The target is the mycobacterial cidal antitoxin MbcA, from Mycobacterium tuberculosis.

Target sequence: MGVNVLASTVSGAIERLGLTYEEVGDIVDASPRSVARWTAGQVVPQRLNKQRLIELAYVADALAEVLPRDQANVWMFSPNRLLEHRKPADLVRDGEYQRVLALIDAMAEGVFV

Starting minibinder sequence: SNVKNMSEEEKVEAYKQLIELAQELEDPEEKERAAEMIRRILVRALKFKDEKLLEQLYDAASEFLGEDVEKAIEKGRKIQAQ

A model of the two together, with the target as the first chain:
Amino acid sequence: MGVNVLASTVSGAIERLGLTYEEVGDIVDASPRSVARWTAGQVVPQRLNKQRLIELAYVADALAEVLPRDQANVWMFSPNRLLEHRKPADLVRDGEYQRVLALIDAMAEGVFV
Amino acid sequence: SNVKNMSEEEKVEAYKQLIELAQELEDPEEKERAAEMIRRILVRALKFKDEKLLEQLYDAASEFLGEDVEKAIEKGRKIQAQ
């Protein structure tokens, strides 16, 4: 059961944002090989930061509502002036996903950043 | 902006997957952090039109949160306003 949910969650985030396994791994502190095996349903990881994955998946869903995939990917990995020139992906990695969501919500209301 | 719109069905399925994964969290602080996220998801879902899909989402969220959906939505609005 947990293997299927893990695989679906990771695959969904990848699909919504056009992420590579390396990009997912950087956010959730895992190797790209581990991420690939998760998406294939081959392993149940012992040290998955499930909280970060959940937060990444939510950010991915929210961002997909306001930017097309190519633009969403660029946005996630580009330093952002309103985030002290940090990348949104780095904030998610560091547990600051709520700040990223606040910007996404502002974008949804027509305030582009 | 040009968005690649997920249908309401696809969005509800994605949200249910997040809730299911949150049920596997073991740390009480992580569970509460996920609970806040799920309450905000319920607020965002208020715009959905398909009542059957909303019921599925509400059932999954209520099961995880252990609270009435109406109370969860009220709490989610308060978190969002902060």

Every structure and every effect on binding described here is a computed prediction, not a measurement.

What happens when the binder's first helix takes the replacements Y15K/L18F?

Prediction: The mutant ranks lower than the starting design, which remains the incumbent, the best design so far. Binder L18 lies against target I54 and Y58, whereas F18 meets V66, L67 and M107. Binder Y15 only grazes the target, while K15 forms a salt bridge with target E109. The binder has shifted to a different, apparently less favorable pose.

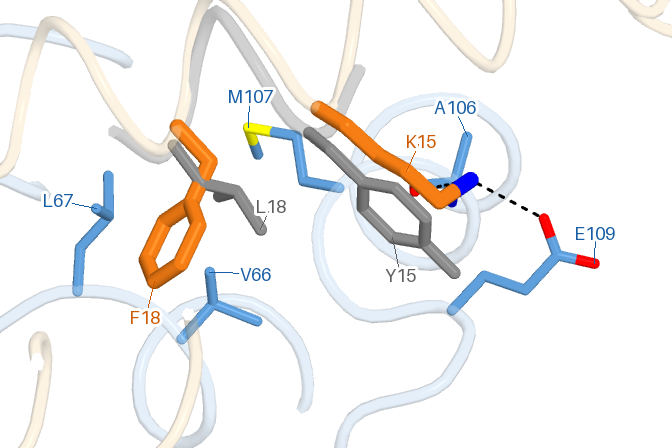
Y15K/L18F near target V66, L67, A106, M107 and E109, with the old binder overlaid on the new pose, old side chains gray, new ones orange and target residues blue. Dashes in these pictures mark polar contacts in a single prediction; the description keeps to bonds found in a majority of the models.

How does Q17E/R33K compare?

Prediction: It scores level with the incumbent and is set aside. Binder E17 gains a hydrogen bond to target S8. In the second helix, K33 loses the arginine's salt bridge to target E55 and its hydrogen bond to the G95 backbone. The effects may cancel, or both may be small.

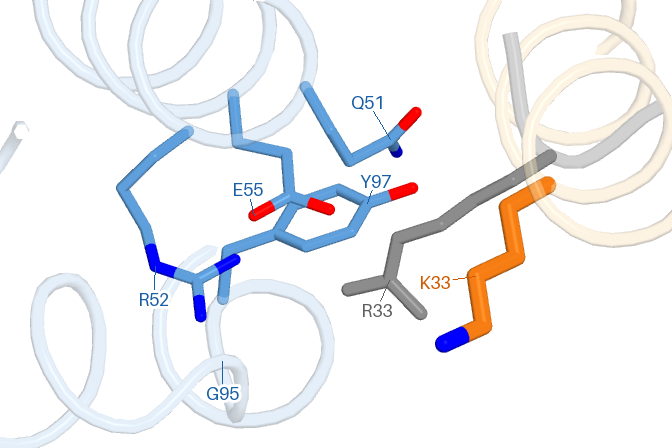
R33K beside target Q51, R52, E55, G95 and Y97.

What about L21I/R33V?

Prediction: Predicted affinity decreases sharply. In the incumbent, binder L21 rests on target V5, T9 and I54, and R33 pairs with target E55, but the mutant cannot be placed reliably. Both new side chains branch near the backbone, which suits helices less well, and either could be responsible.

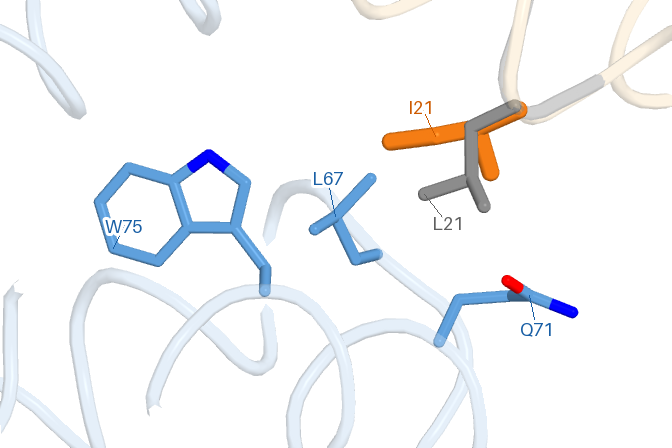
L21I, with the old binder overlaid on the new pose and target L67, Q71 and W75 drawn.

Where does E20D/R44L rank?

Prediction: It ranks far lower, with no dependable binding pose. The incumbent's E20 touches target V5, while its R44, on the second helix, lies across target Y58 and A62 and forms salt bridges with E65 and D105. Leucine lacks that reach and charge, a plausible cause, although the pair does not isolate it.

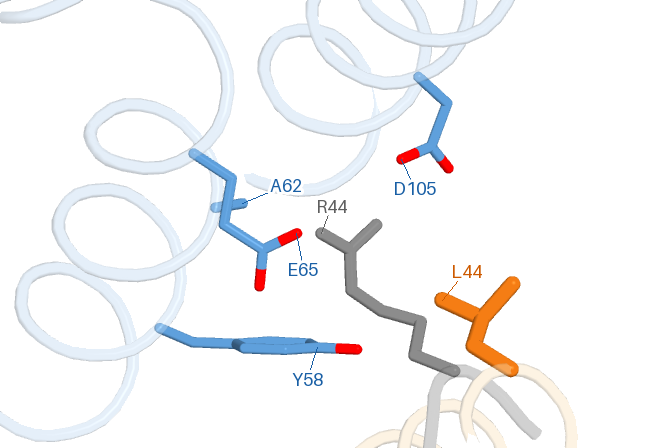
R44L with target Y58, A62, E65 and D105.

What does Q17N do on its own?

Prediction: This mutant scores far above the starting design and becomes the incumbent. Binder Q17 merely brushes target V5, S8 and T9, whereas N17 sits against V5 and hydrogen-bonds to S8. The shorter amide may fit this spot more closely. The gain comes despite a lost salt bridge between binder E24 and target K50.

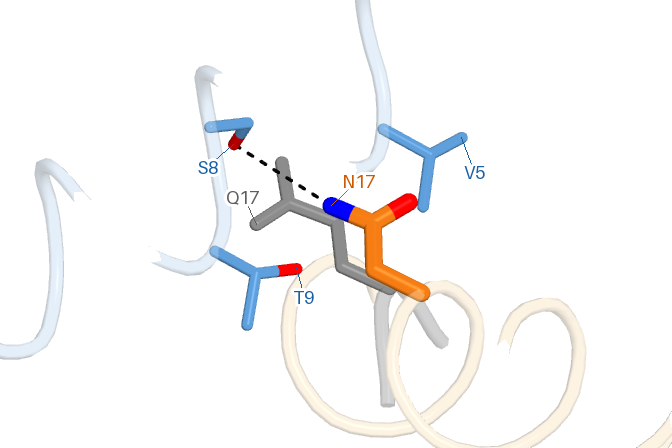
Q17N next to target V5, S8 and T9.

With N17 in place, what follows from L21K/R33K?

Prediction: The result is greatly inferior by the score, and no convincing pose emerges. Binder L21 had been nestled among target M1, V5, T9 and I54. Since R33K was tolerated in an earlier pair, the likelier problem is putting a charged lysine into this largely nonpolar patch.

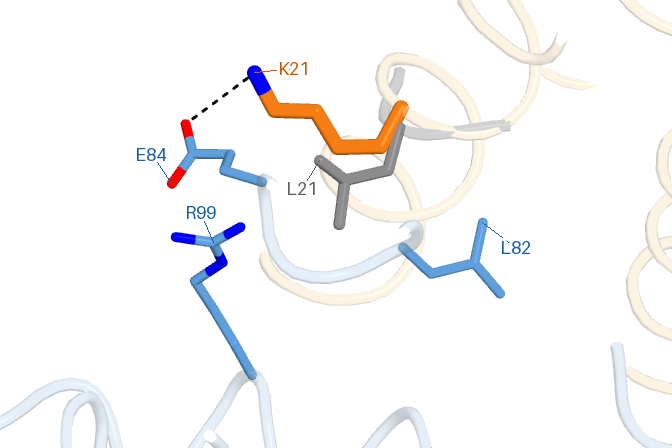
L21K, with the old binder overlaid on the new pose and target L82, E84 and R99 drawn.

How does A14S/E63K fare?

Prediction: Predicted affinity increases, and both replacements are kept. On the first helix, binder A14 scarcely reaches target R16, while the hydroxyl of S14 hydrogen-bonds to target D61. Binder position 63, on the third helix, makes no lasting contact in either form. The new bond is an appealing explanation, but the charge reversal may also contribute.

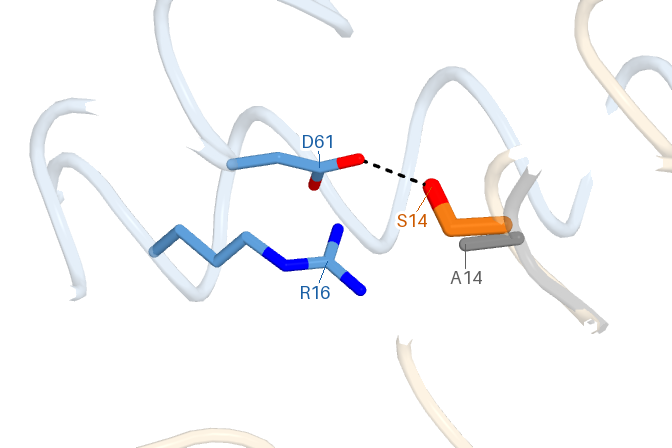
A14S with target R16 and D61.

What should we expect of M37I/D59E?

Prediction: It ranks much higher and takes over as incumbent. Binder M37, on the second helix, contacts target I54, Y58 and Y97. I37 keeps all three and adds E55, and binder R40 now meets target Y58. A stiffer hydrophobic side chain may suit this partly aromatic surface. Binder position 59 stays off the interface, though its share cannot be separated.

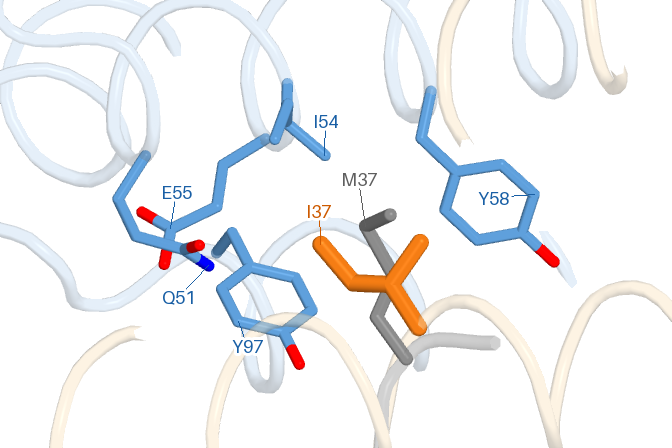
M37I among target Q51, I54, E55, Y58 and Y97.

What does V3L/N5V do in the binder's N-terminal loop?

Prediction: The ranking hardly moves, so the incumbent stays. Binder V3 runs along target E65 through P68, while L3 retains only L67 and P68. Binder N5 was marginal, and V5 has no regular partner. This loop seems to tolerate different arrangements.

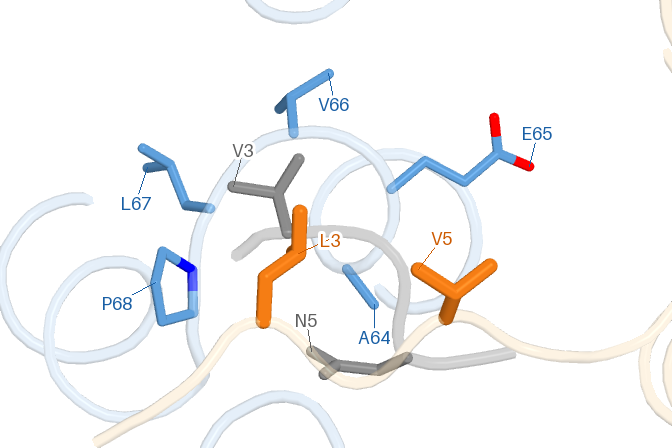
V3L/N5V along target A64, E65, V66, L67 and P68.

And if E20D/R33K are combined?

Prediction: Predicted affinity is essentially unchanged, and neither is adopted. Binder D20 draws back from target V5, and K33 again gives up the bonds to target E55 and G95. Those contacts appear dispensable here, which points further toward R44L and L21K as the causes of the earlier drops in their pairs.

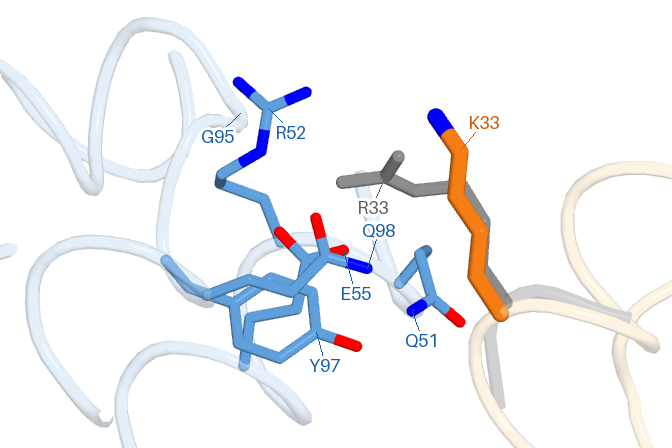
R33K near target Q51, R52, E55, G95, Y97 and Q98.

Where does I37M/L46V land?

Prediction: It scores below the incumbent. Binder M37 touches the same target residues as I37, namely I54, E55, Y58 and Y97, and binder position 46 has no stable contact either way, so these contacts do not explain the decline. The result agrees with a preference for isoleucine at 37, but valine could also be unsettling the second helix.

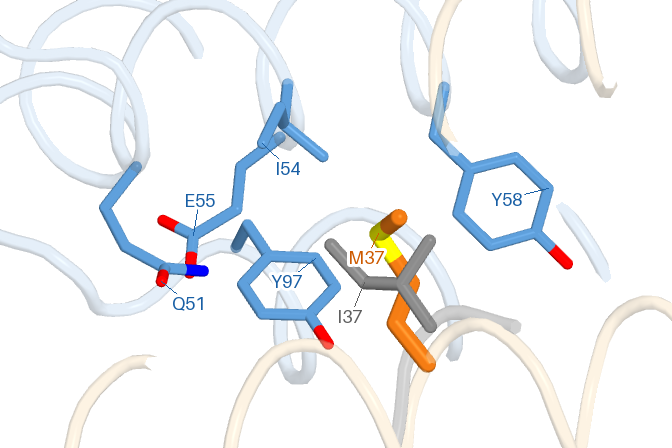
I37M against target Q51, I54, E55, Y58 and Y97.

What is the effect of K11R?

Prediction: The two designs rank alike, and K11 is retained. From the binder's first helix, either side chain leans on target E65 and forms a salt bridge with it. Both positive groups seem to serve equally well.

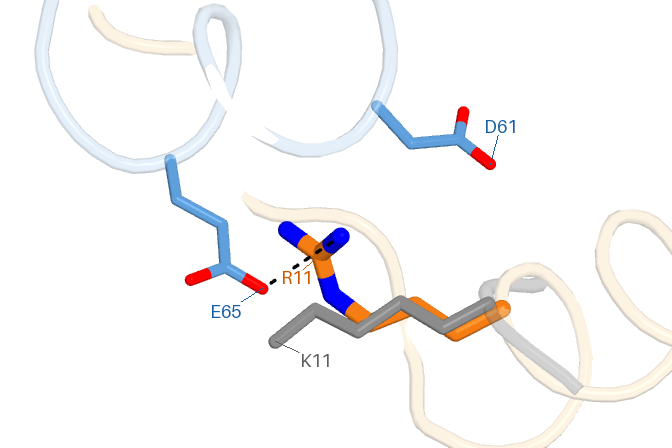
K11R beside target D61 and E65.

How does the design respond to A34L/V69A?

Prediction: The mutant is inferior by the score. On the second helix, binder A34 just skims target Q51, while L34 presses on Q51, I54 and E55. Elsewhere, the bond from binder S14 to target D61 disappears. The added bulk may displace the binder, or A69, off the interface on the fourth helix, may weaken its fold.

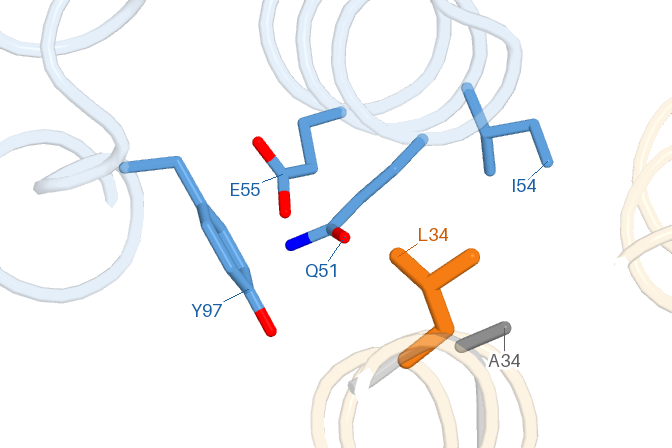
A34L with target Q51, I54, E55 and Y97.

What comes of introducing two aromatic rings with N5F/R44F?

Prediction: It scores about the same and is not carried forward. The binder's loop position 5 remains peripheral. F44 trades the arginine's contacts with target Y58, A62 and D105 for packing against E65. The D105 salt bridge therefore looks nonessential in this background, so lost charge alone may not explain the E20D/R44L result.

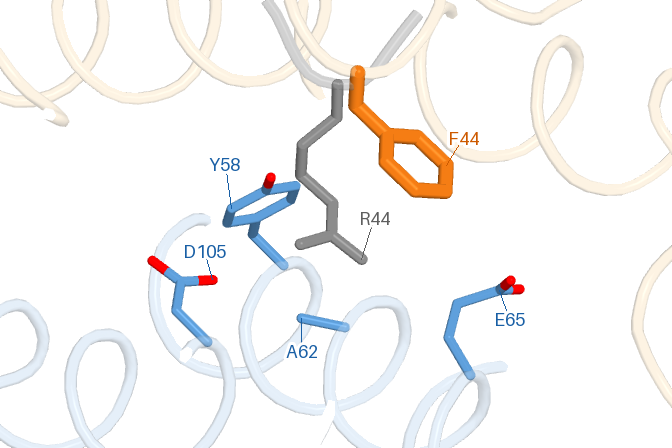
R44F near target Y58, A62, E65 and D105.

What about E20S alone?

Prediction: Predicted affinity holds steady, and the incumbent keeps E20. The binder's serine touches target M1, where the glutamate touched V5. Position 20 seems to need neither a long side chain nor a negative charge.

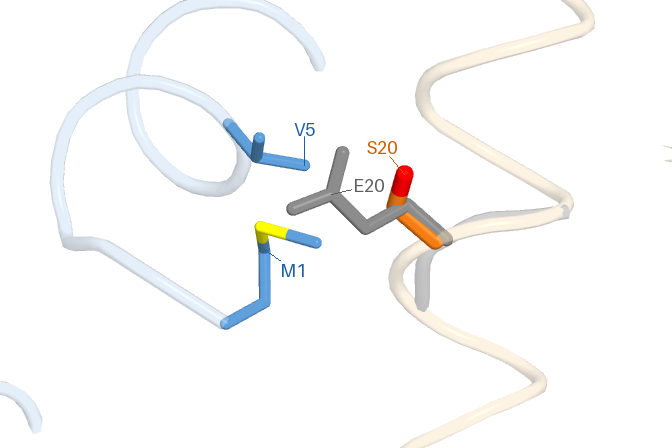
E20S next to target M1 and V5.

What happens when N17Q restores the original glutamine?

Prediction: The mutant ranks alongside the incumbent, so N17 stays. Binder Q17 loses the hydrogen bond to target S8 and the close contact with V5, yet the large earlier gain is not undone. The contacts do not account for this. Perhaps the replacements adopted since then make the binder less dependent on this position.

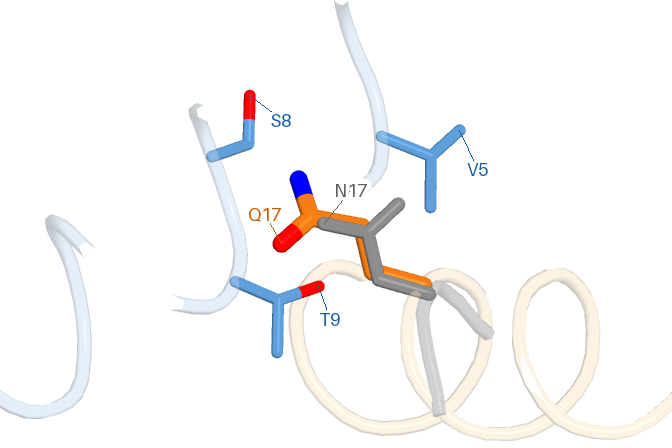
N17Q beside target V5, S8 and T9.

The best design overall carries A14S/Q17N/M37I/D59E/E63K. It scores far above the starting design, and its interface is modelled with confidence.

Final sequence: SNVKNMSEEEKVESYKNLIELAQELEDPEEKERAAEIIRRILVRALKFKDEKLLEQLYEAASKFLGEDVEKAIEKGRKIQAQ

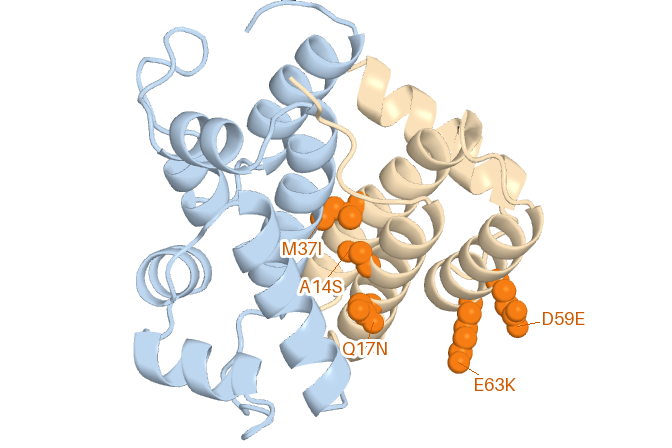
The final complex, with the target pale blue, the binder pale orange and side chains that differ from the start as orange spheres.

So what does MbcA want from a binder? The predictions favor a hydrophobic center spread over two helices: binder L21 against target V5, T9 and I54, binder L18 and I41 against target Y58, and binder I37 against target I54, Y58 and Y97. Isoleucine looks preferable to methionine at 37, although that exchange is never tested alone.

Around this center, they favor short polar side chains, with binder S14 bonding to target D61 and binder N17 to target S8, though the advantage of N17 depends on the background. Positive side chains at binder 11, 33 and 44 complement target E65, E55 and D105, but the last two salt bridges can each be lost without evident cost in some combinations. Binder position 20 and the N-terminal loop are permissive.

The predictions argue against a charge at binder 21, and against the pairs L21I/R33V and E20D/R44L. They also suggest caution with extra bulk at binder 18 or 34, where mutants make new contacts and still rank lower.